# A nanobody against a clostridial HIT domain-containing protein

The nanobody covers a surface formed by the target's N-terminal segment, a short helix within it, and several neighbouring loops. The patch mixes hydrophobic side chains with charged and polar ones. The target is a HIT domain-containing protein from Clostridia, and the sequence shown may be just one domain of it.

Target sequence: MDCIFCKIANGEIPSSKVYEDDKILAFNDLNPVAPYHILVIPKKHYASILDVPAEEMGIIADIHNAINTIAKEKGFDKTGFRIINNCGEDGGQEVKHIHYHVLAGKKLPNYEAEEK

Starting nanobody (VHH, 118 residues): QVQLQESGGGLVQAGGSLRLSCAGSGRTDSIFVMAWFRQAPGKEREFVSSIYLKSGGTVYRDSVKGRFTIARDNAANAVYLQMNSLKPEDTAVYYCAAFSKTEPSAYWGQGTQVTVSS

Predicted starting complex, target first:
Amino acid sequence: MDCIFCKIANGEIPSSKVYEDDKILAFNDLNPVAPYHILVIPKKHYASILDVPAEEMGIIADIHNAINTIAKEKGFDKTGFRIINNCGEDGGQEVKHIHYHVLAGKKLPNYEAEEK
Amino acid sequence: QVQLQESGGGLVQAGGSLRLSCAGSGRTDSIFVMAWFRQAPGKEREFVSSIYLKSGGTVYRDSVKGRFTIARDNAANAVYLQMNSLKPEDTAVYYCAAFSKTEPSAYWGQGTQVTVSS
């Protein structure tokens, strides 16, 4: 698979790993917007949340279990964090391999809709 | 379609330097990462370096850190790989790759040969 996140997941492209098991990889974002900015991906390629078959939705539970483990290890389970999954162009998805952003370590901004 | 053209390969003595170039053309507006991979005879293709075109963030294979530098020229849709302190184990065909936001597959150049002699 020529997908860049697939190459990161299989070790072809190095990453700053935070968590890894047989199904899930988490690694630090190169351009963090918070003291913790971690990307969490399945090793199997799904282009977006819309591309995960119903019978494979267990992978999403695995992602959230990994996030819980990371939060406890880093200590932001006590202070809070935000999980973001972007889907499609309007959602701001930049890589066509499903990924979750975990932001923590500071007070995060409230939602504000920006009208065009 | 994106087309990639590598240049700058050649024969060089160990300890020497080469600078590889990769020029991109076509519909490059969806490309967010450009990278170098290499393949020696009888070995699998391996990652060398990458650069995120928007942020300038770079990644290097451990064995080339401190010797190779990737740089970008976004106006020219080009990336460069400065290779210093070359070793015989750096001998390979070097491939440029471009990763798209809109397609799961990468675009690949035809490759340029780098040969490092003792």

All structures and binding outcomes here come from computer modelling, and none has been measured. Residues are numbered sequentially along each chain, without an antibody numbering scheme.

At the start, the binder's CDR1 lies against the target's Ile4 and Val95, its CDR2 against Pro14, Leu30 and Asn31, and its CDR3 against Asp2, Cys3, Ile4 and Lys7. Framework residues add contacts with the target's Asp2, Lys7, Ile13 and Pro14. Each mutant is built on, and compared with, the best design so far, called the current lead.

## 1. What does Lys101Arg do in CDR3?

It leaves predicted binding unchanged. The binder's lysine only grazes the target's Glu94 and Lys96, whereas arginine rests against Glu94. A positive group suits an acidic neighbour, but no salt bridge appears, and the closer contact brings no clear gain. The starting design remains the current lead.

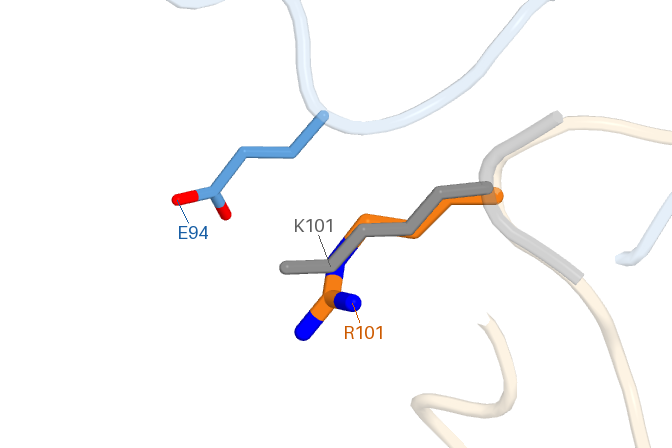
Lys101Arg beside the target's Glu94, with the old side chain in gray, the new one in orange and target residues in blue. Only one of the repeated predictions is pictured each time, with dashes for its possible hydrogen bonds; the description keeps to bonds found in a majority of the models.

## 2. How does Gly57Ala in CDR2 fare?

This mutant is a better predicted binder. Glycine makes no consistent contact with the target, while alanine's methyl group lightly brushes the target's Leu30 and Asn31. The methyl may begin to cover the hydrophobic leucine, and it may also steady CDR2, since alanine allows fewer backbone shapes than glycine. Gly57Ala is carried forward in the new current lead.

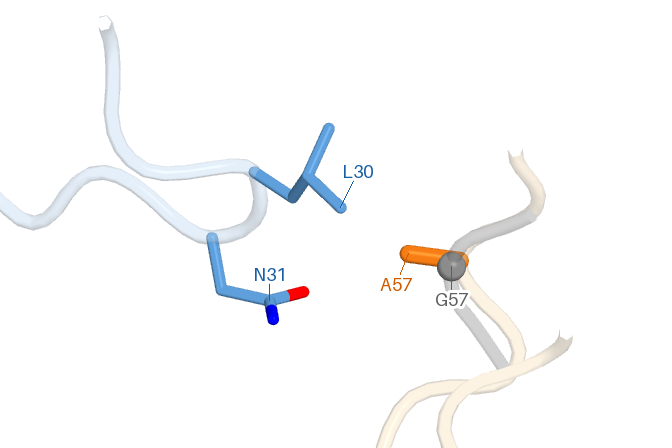
Gly57Ala with the target's Leu30 and Asn31.

## 3. What follows from Phe99Tyr/Thr102Asn in CDR3?

Predicted binding stays about the same. The binder's Phe99 lies against the target's Ile4 and Lys7, and tyrosine retains only Ile4. Asn102, like the threonine before it, just skims the target's Lys96.

Elsewhere, the binder's Lys101 settles against the target's Glu94, and Ser105 against the target's Asp2. The binder's Ala106 trades its packing with Asp2 for a backbone hydrogen bond, and its Phe37 loses the target's Ile13. These shifts may offset one another, and neither mutation is kept.

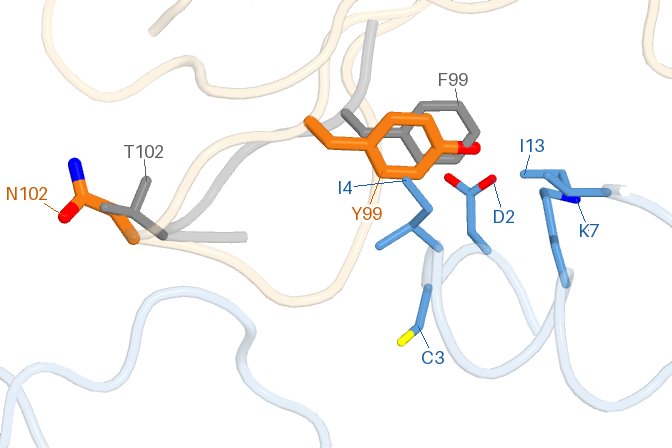
Phe99Tyr/Thr102Asn with the target's Asp2, Cys3, Ile4, Lys7 and Ile13.

## 4. What happens with Val33Ala/Lys101Arg, in CDR1 and CDR3?

The pair is predicted to boost binding. Shortening the binder's Val33 to alanine reduces its contact with the target's Ile4 to a light touch. Arg101 again rests against the target's Glu94, and the binder's Ala106 eases away from the target's Asp2.

Lys101Arg alone made no difference in the starting design, which hints that the extra room at position 33 matters. Val33Ala is never tested alone, however, so the credit belongs to the pair. Both mutations join Gly57Ala in the current lead.

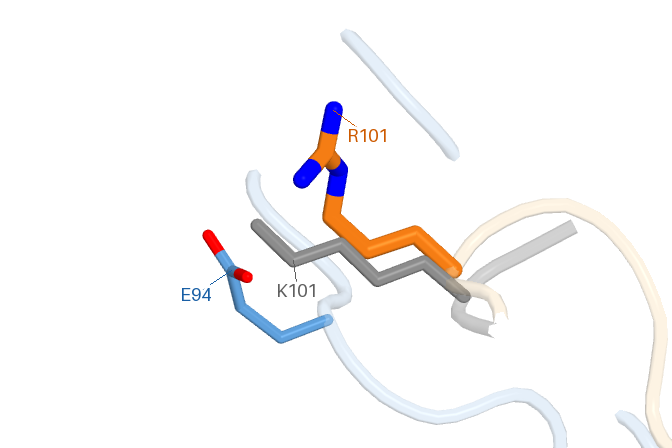
The Lys101Arg mutation of this pair, with the target's Glu94.

## 5. What is the effect of Phe32Trp in CDR1?

It is predicted to diminish binding sharply. Tryptophan meets the same target residues as phenylalanine, Ile4 and Val95, but the binder's Phe99 loses its contact with the target's Lys7. The larger ring may fit this hydrophobic spot only by nudging nearby parts of the interface out of place. Phe32 stays.

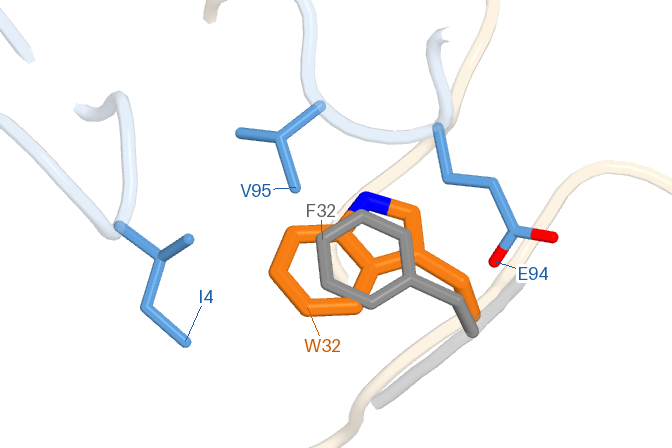
Phe32Trp with the target's Ile4, Glu94 and Val95.

## 6. How does Ala33Leu/Val59Leu, in CDR1 and CDR2, compare?

It is a much poorer predicted binder. Leu33 presses against the target's Ile4, while the binder's neighbouring Phe32 loses its contact with that residue. The binder's Val59 sits snugly against the target's Pro14 and Leu30, but leucine only grazes those residues and Ile13.

Both mutations add hydrophobic bulk, yet existing contacts weaken, which suggests a poorer match of shapes. Either could be responsible, and both are dropped.

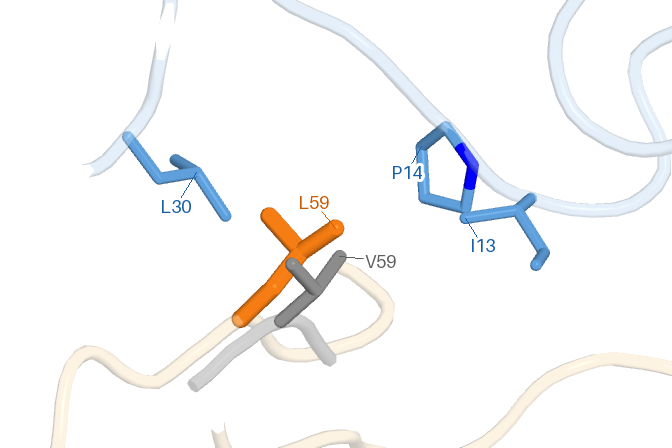
The Val59Leu mutation of this pair, with the target's Ile13, Pro14 and Leu30.

## 7. What does Phe99Leu change in CDR3?

Predicted binding is greatly reduced. The binder's phenylalanine spans the target's Ile4 and Lys7, but the leucine mutant cannot be placed reliably on the target, so its contacts are unknown. Leucine is hydrophobic too, which suggests that the position needs the reach or flat face of a ring. The current lead is retained.

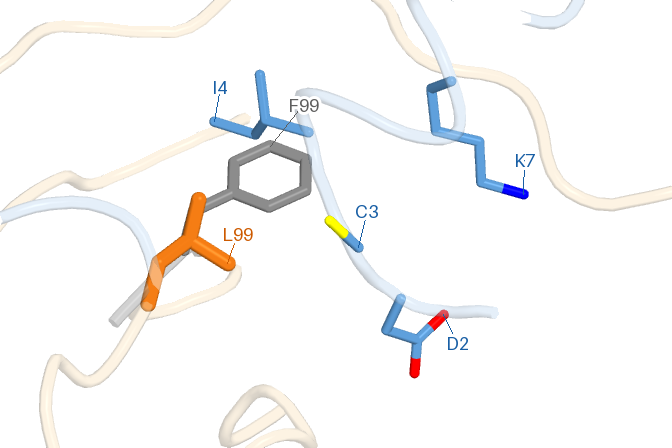
Phe99Leu with the target's Asp2, Cys3, Ile4 and Lys7.

## 8. What comes of Tyr52Arg/Val59Gly in CDR2?

The combination is expected to hurt binding badly. In the current lead, the binder's Tyr52 covers the target's Ile4 and Leu30, and its Val59 covers Pro14 and Leu30. The mutant has no dependable modelled position. Replacing a ring with a charged chain while removing the valine side chain plausibly leaves this hydrophobic patch without a partner, though the two effects cannot be separated. Neither mutation is kept.

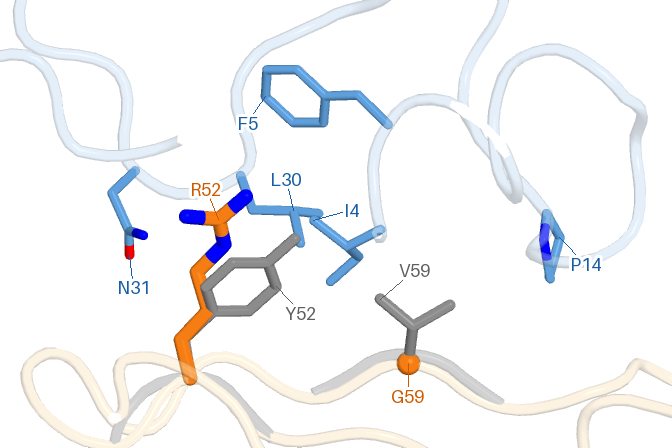
Tyr52Arg/Val59Gly, with the mutant laid onto the earlier design's pose, near the target's Ile4, Phe5, Pro14, Leu30 and Asn31.

## 9. How does the binder respond to Phe32Tyr in CDR1?

It becomes a far poorer predicted binder. Tyrosine still lies against the target's Ile4 and Val95. The binder's Phe99 and Ala106 gain contact with the target's Asp2, but the backbone hydrogen bond between the binder's Pro104 and the target's Cys3 is lost.

Tyrosine and tryptophan are both larger and more polar than phenylalanine, so the site may have little tolerance for either addition. The current lead keeps Phe32.

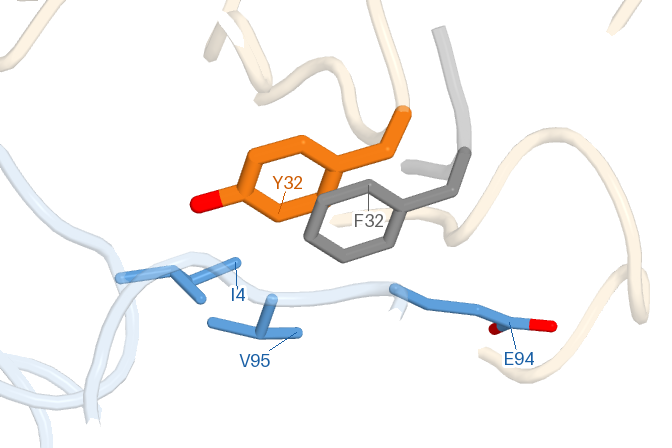
Phe32Tyr with the target's Ile4, Glu94 and Val95.

## 10. What does Ala106Lys do in CDR3?

It is predicted to diminish binding by a wide margin. Alanine only skims the target's Asp2. Lysine forms a salt bridge with Asp2, but also lies against the target's Lys7, bringing positive charges together. The binder loses the hydrogen bond from Trp108 to Asp2 and the backbone bond from Pro104 to the target's Cys3. The salt bridge appears not to repay that disruption, and Ala106 stays.

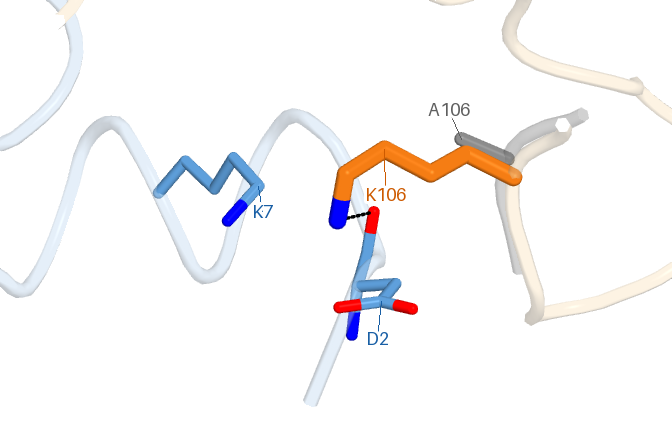
Ala106Lys with the target's Asp2 and Lys7.

## 11. And what about Ala106Asn?

Predicted binding is again much reduced. Where alanine had only a light touch, asparagine lies against the target's Asp2 and hydrogen-bonds to it through both backbone and side chain. These contacts look favorable and do not explain the result. Since a charged and a neutral replacement both do poorly, the position may simply need a small side chain. The mutation is discarded.

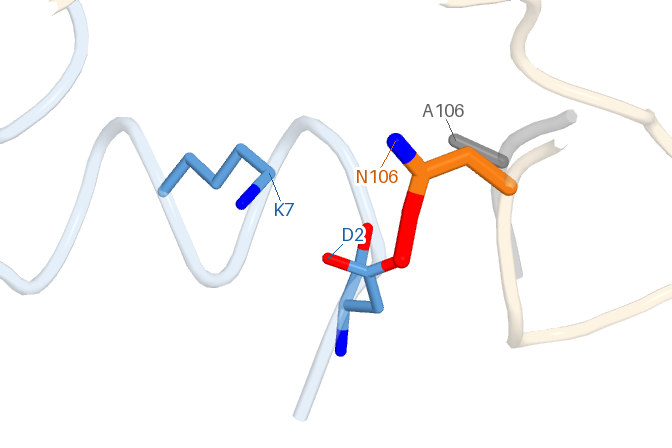
Ala106Asn with the target's Asp2 and Lys7.

## 12. What is the result of Tyr52Gly in CDR2?

This mutation is expected to hurt binding severely. The tyrosine's contacts with the target's Ile4 and Leu30 vanish, and glycine merely brushes the target's Asn31. The binder's Phe99 also loses the target's Lys7. As a single mutation, it points to Tyr52 being important in its own right, probably because the ring bridges hydrophobic residues from separate stretches of the target. Tyr52 is retained.

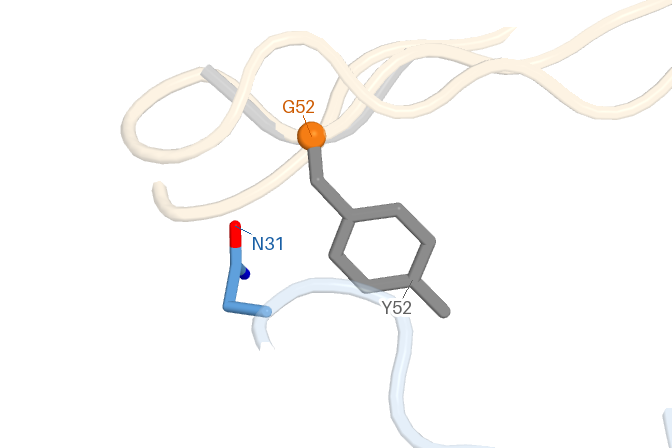
Tyr52Gly, with the old binder laid onto the new pose, near the target's Asn31.

## 13. How does Phe99Ile/Ser105His in CDR3 turn out?

The mutant is a much poorer predicted binder. In the current lead, Phe99 lies against the target's Ile4 and Lys7, and Ser105 grazes the target's Met1 and Asp2. The mutant's placement is too uncertain to assign contacts. The outcome resembles that of Phe99Leu and fits a need for an aromatic ring, but His105 could contribute as well. Both mutations are dropped.

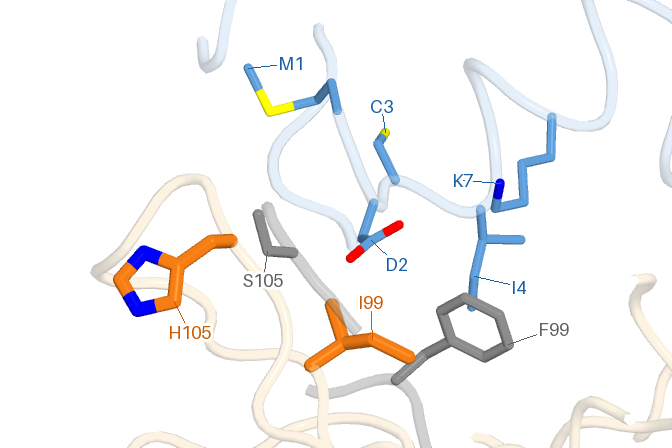
Phe99Ile/Ser105His with the target's Met1, Asp2, Cys3, Ile4 and Lys7.

## 14. What does Ser105Asp bring to CDR3?

Predicted binding is essentially unchanged. Serine only skims the target's Met1 and Asp2, while aspartate rests against Asp2 and hydrogen-bonds to its backbone. This also puts negative charges close together, and the binder's Phe99 loses the target's Lys7. The gains and costs may cancel, and Ser105 stays.

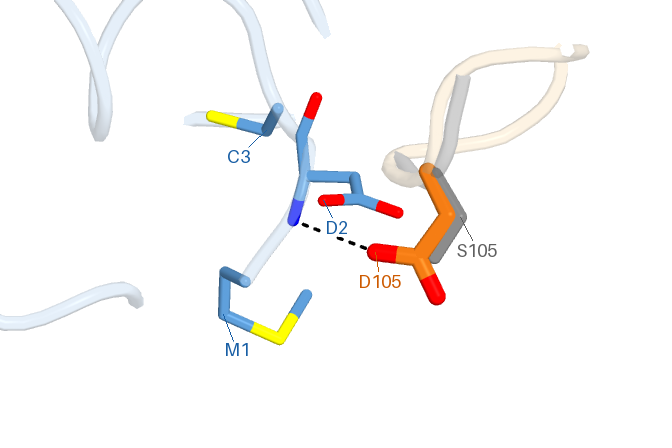
Ser105Asp with the target's Met1, Asp2 and Cys3.

## 15. What is the effect of Glu103Asp in CDR3?

It makes no clear difference to predicted binding. The binder's glutamate has only a glancing contact with the target's Lys96, and the shorter aspartate has no lasting contact at all. The charge is preserved, and the lost touch seems to have contributed little. The current lead is unaltered.

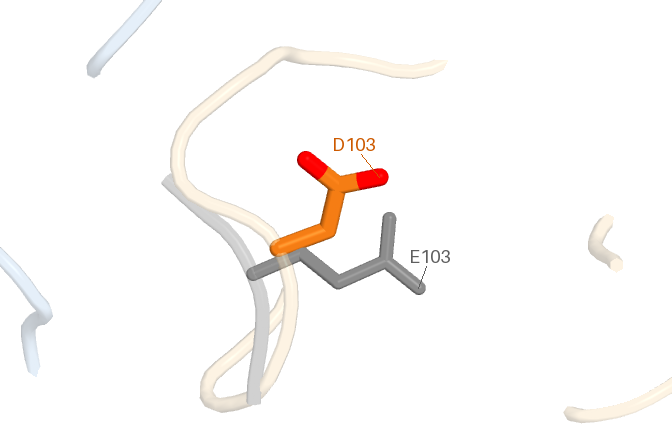
Glu103Asp, with no target residue close enough to be drawn.

## 16. How does Phe99Trp in CDR3 fare?

Predicted binding is improved. Tryptophan keeps phenylalanine's contacts with the target's Ile4 and Lys7, extends to Cys3, and hydrogen-bonds to the backbone of Asp2. Its broader ring and the hydrogen-bond donor it carries probably suit this mix of hydrophobic surface and exposed backbone.

The binder's Pro104 gives up its backbone bond to the target's Cys3 and gains contact with the target's His45, so that bond is apparently dispensable here. The binder's Ser55 now touches the target's Asn31 without a hydrogen bond. Phe99Trp is carried into the current lead.

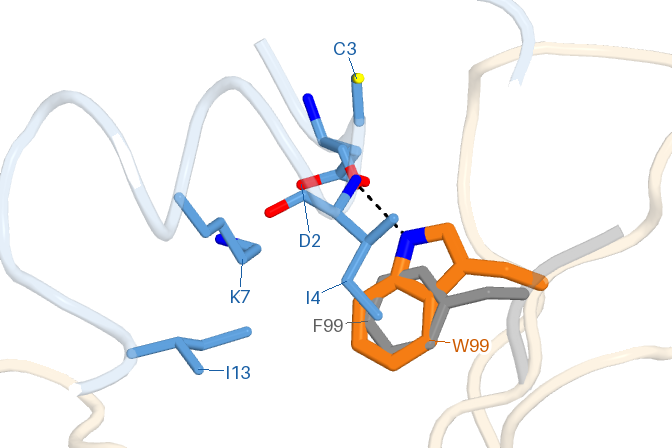
Phe99Trp with the target's Asp2, Cys3, Ile4, Lys7 and Ile13.

## 17. What does Ser55Asn do in CDR2?

Predicted binding holds level. Serine and asparagine both lie against the target's Asn31, and the larger amide adds no hydrogen bond. Either small polar residue seems acceptable, and Ser55 stays.

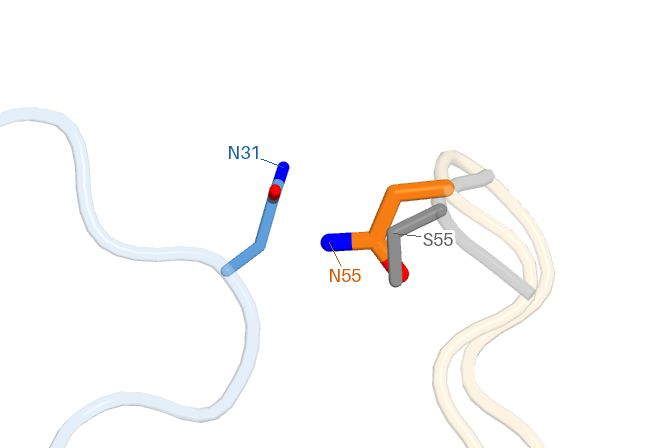
Ser55Asn with the target's Asn31.

## Which design comes out best?

The best design is mutant 16, which carries Val33Ala/Gly57Ala/Phe99Trp/Lys101Arg. It is a far better predicted binder than the starting nanobody, and its interface is modelled with confidence.

Final sequence: QVQLQESGGGLVQAGGSLRLSCAGSGRTDSIFAMAWFRQAPGKEREFVSSIYLKSGATVYRDSVKGRFTIARDNAANAVYLQMNSLKPEDTAVYYCAAWSRTEPSAYWGQGTQVTVSS

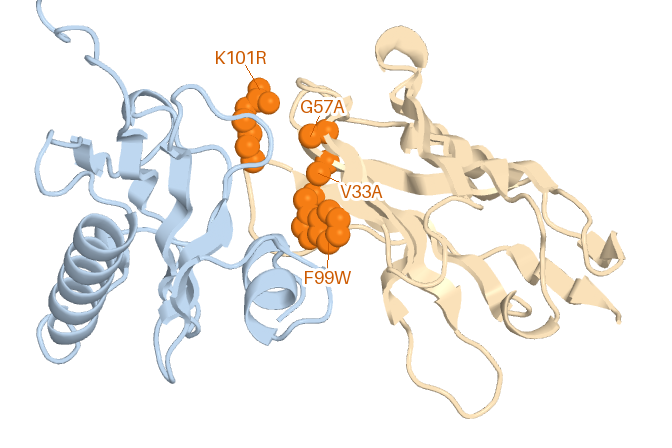
The whole final complex, with the target in pale blue, the binder in pale orange and the side chains that differ from the start as orange spheres.

## What does this target want from a binder?

The predictions favor aromatic side chains around the target's Ile4, with a particular ring at each binder position. Position 99 does best with tryptophan, which covers the target's Cys3, Ile4 and Lys7 and bonds to the Asp2 backbone. Position 32 prefers phenylalanine against the target's Ile4 and Val95, and Tyr52 links Ile4 to the target's Leu30.

Beside these rings, the predictions favor compact binder residues: Ala57 and Val59 at the target's Leu30 and Pro14, Ala106 near its Asp2, and Ala33, which arrived together with Arg101 at the target's Glu94. The binder's framework residues Phe37, Phe47 and Trp108 add contacts but were never varied. The changes tried singly at binder positions 55, 103 and 105 matter little.

The predictions argue against an aliphatic residue at binder position 99, a larger or more polar ring at 32, removing the ring at 52, and placing leucines at 33 and 59 together. They also disfavor lysine or asparagine at 106, even though these form a new salt bridge or hydrogen bonds with the target.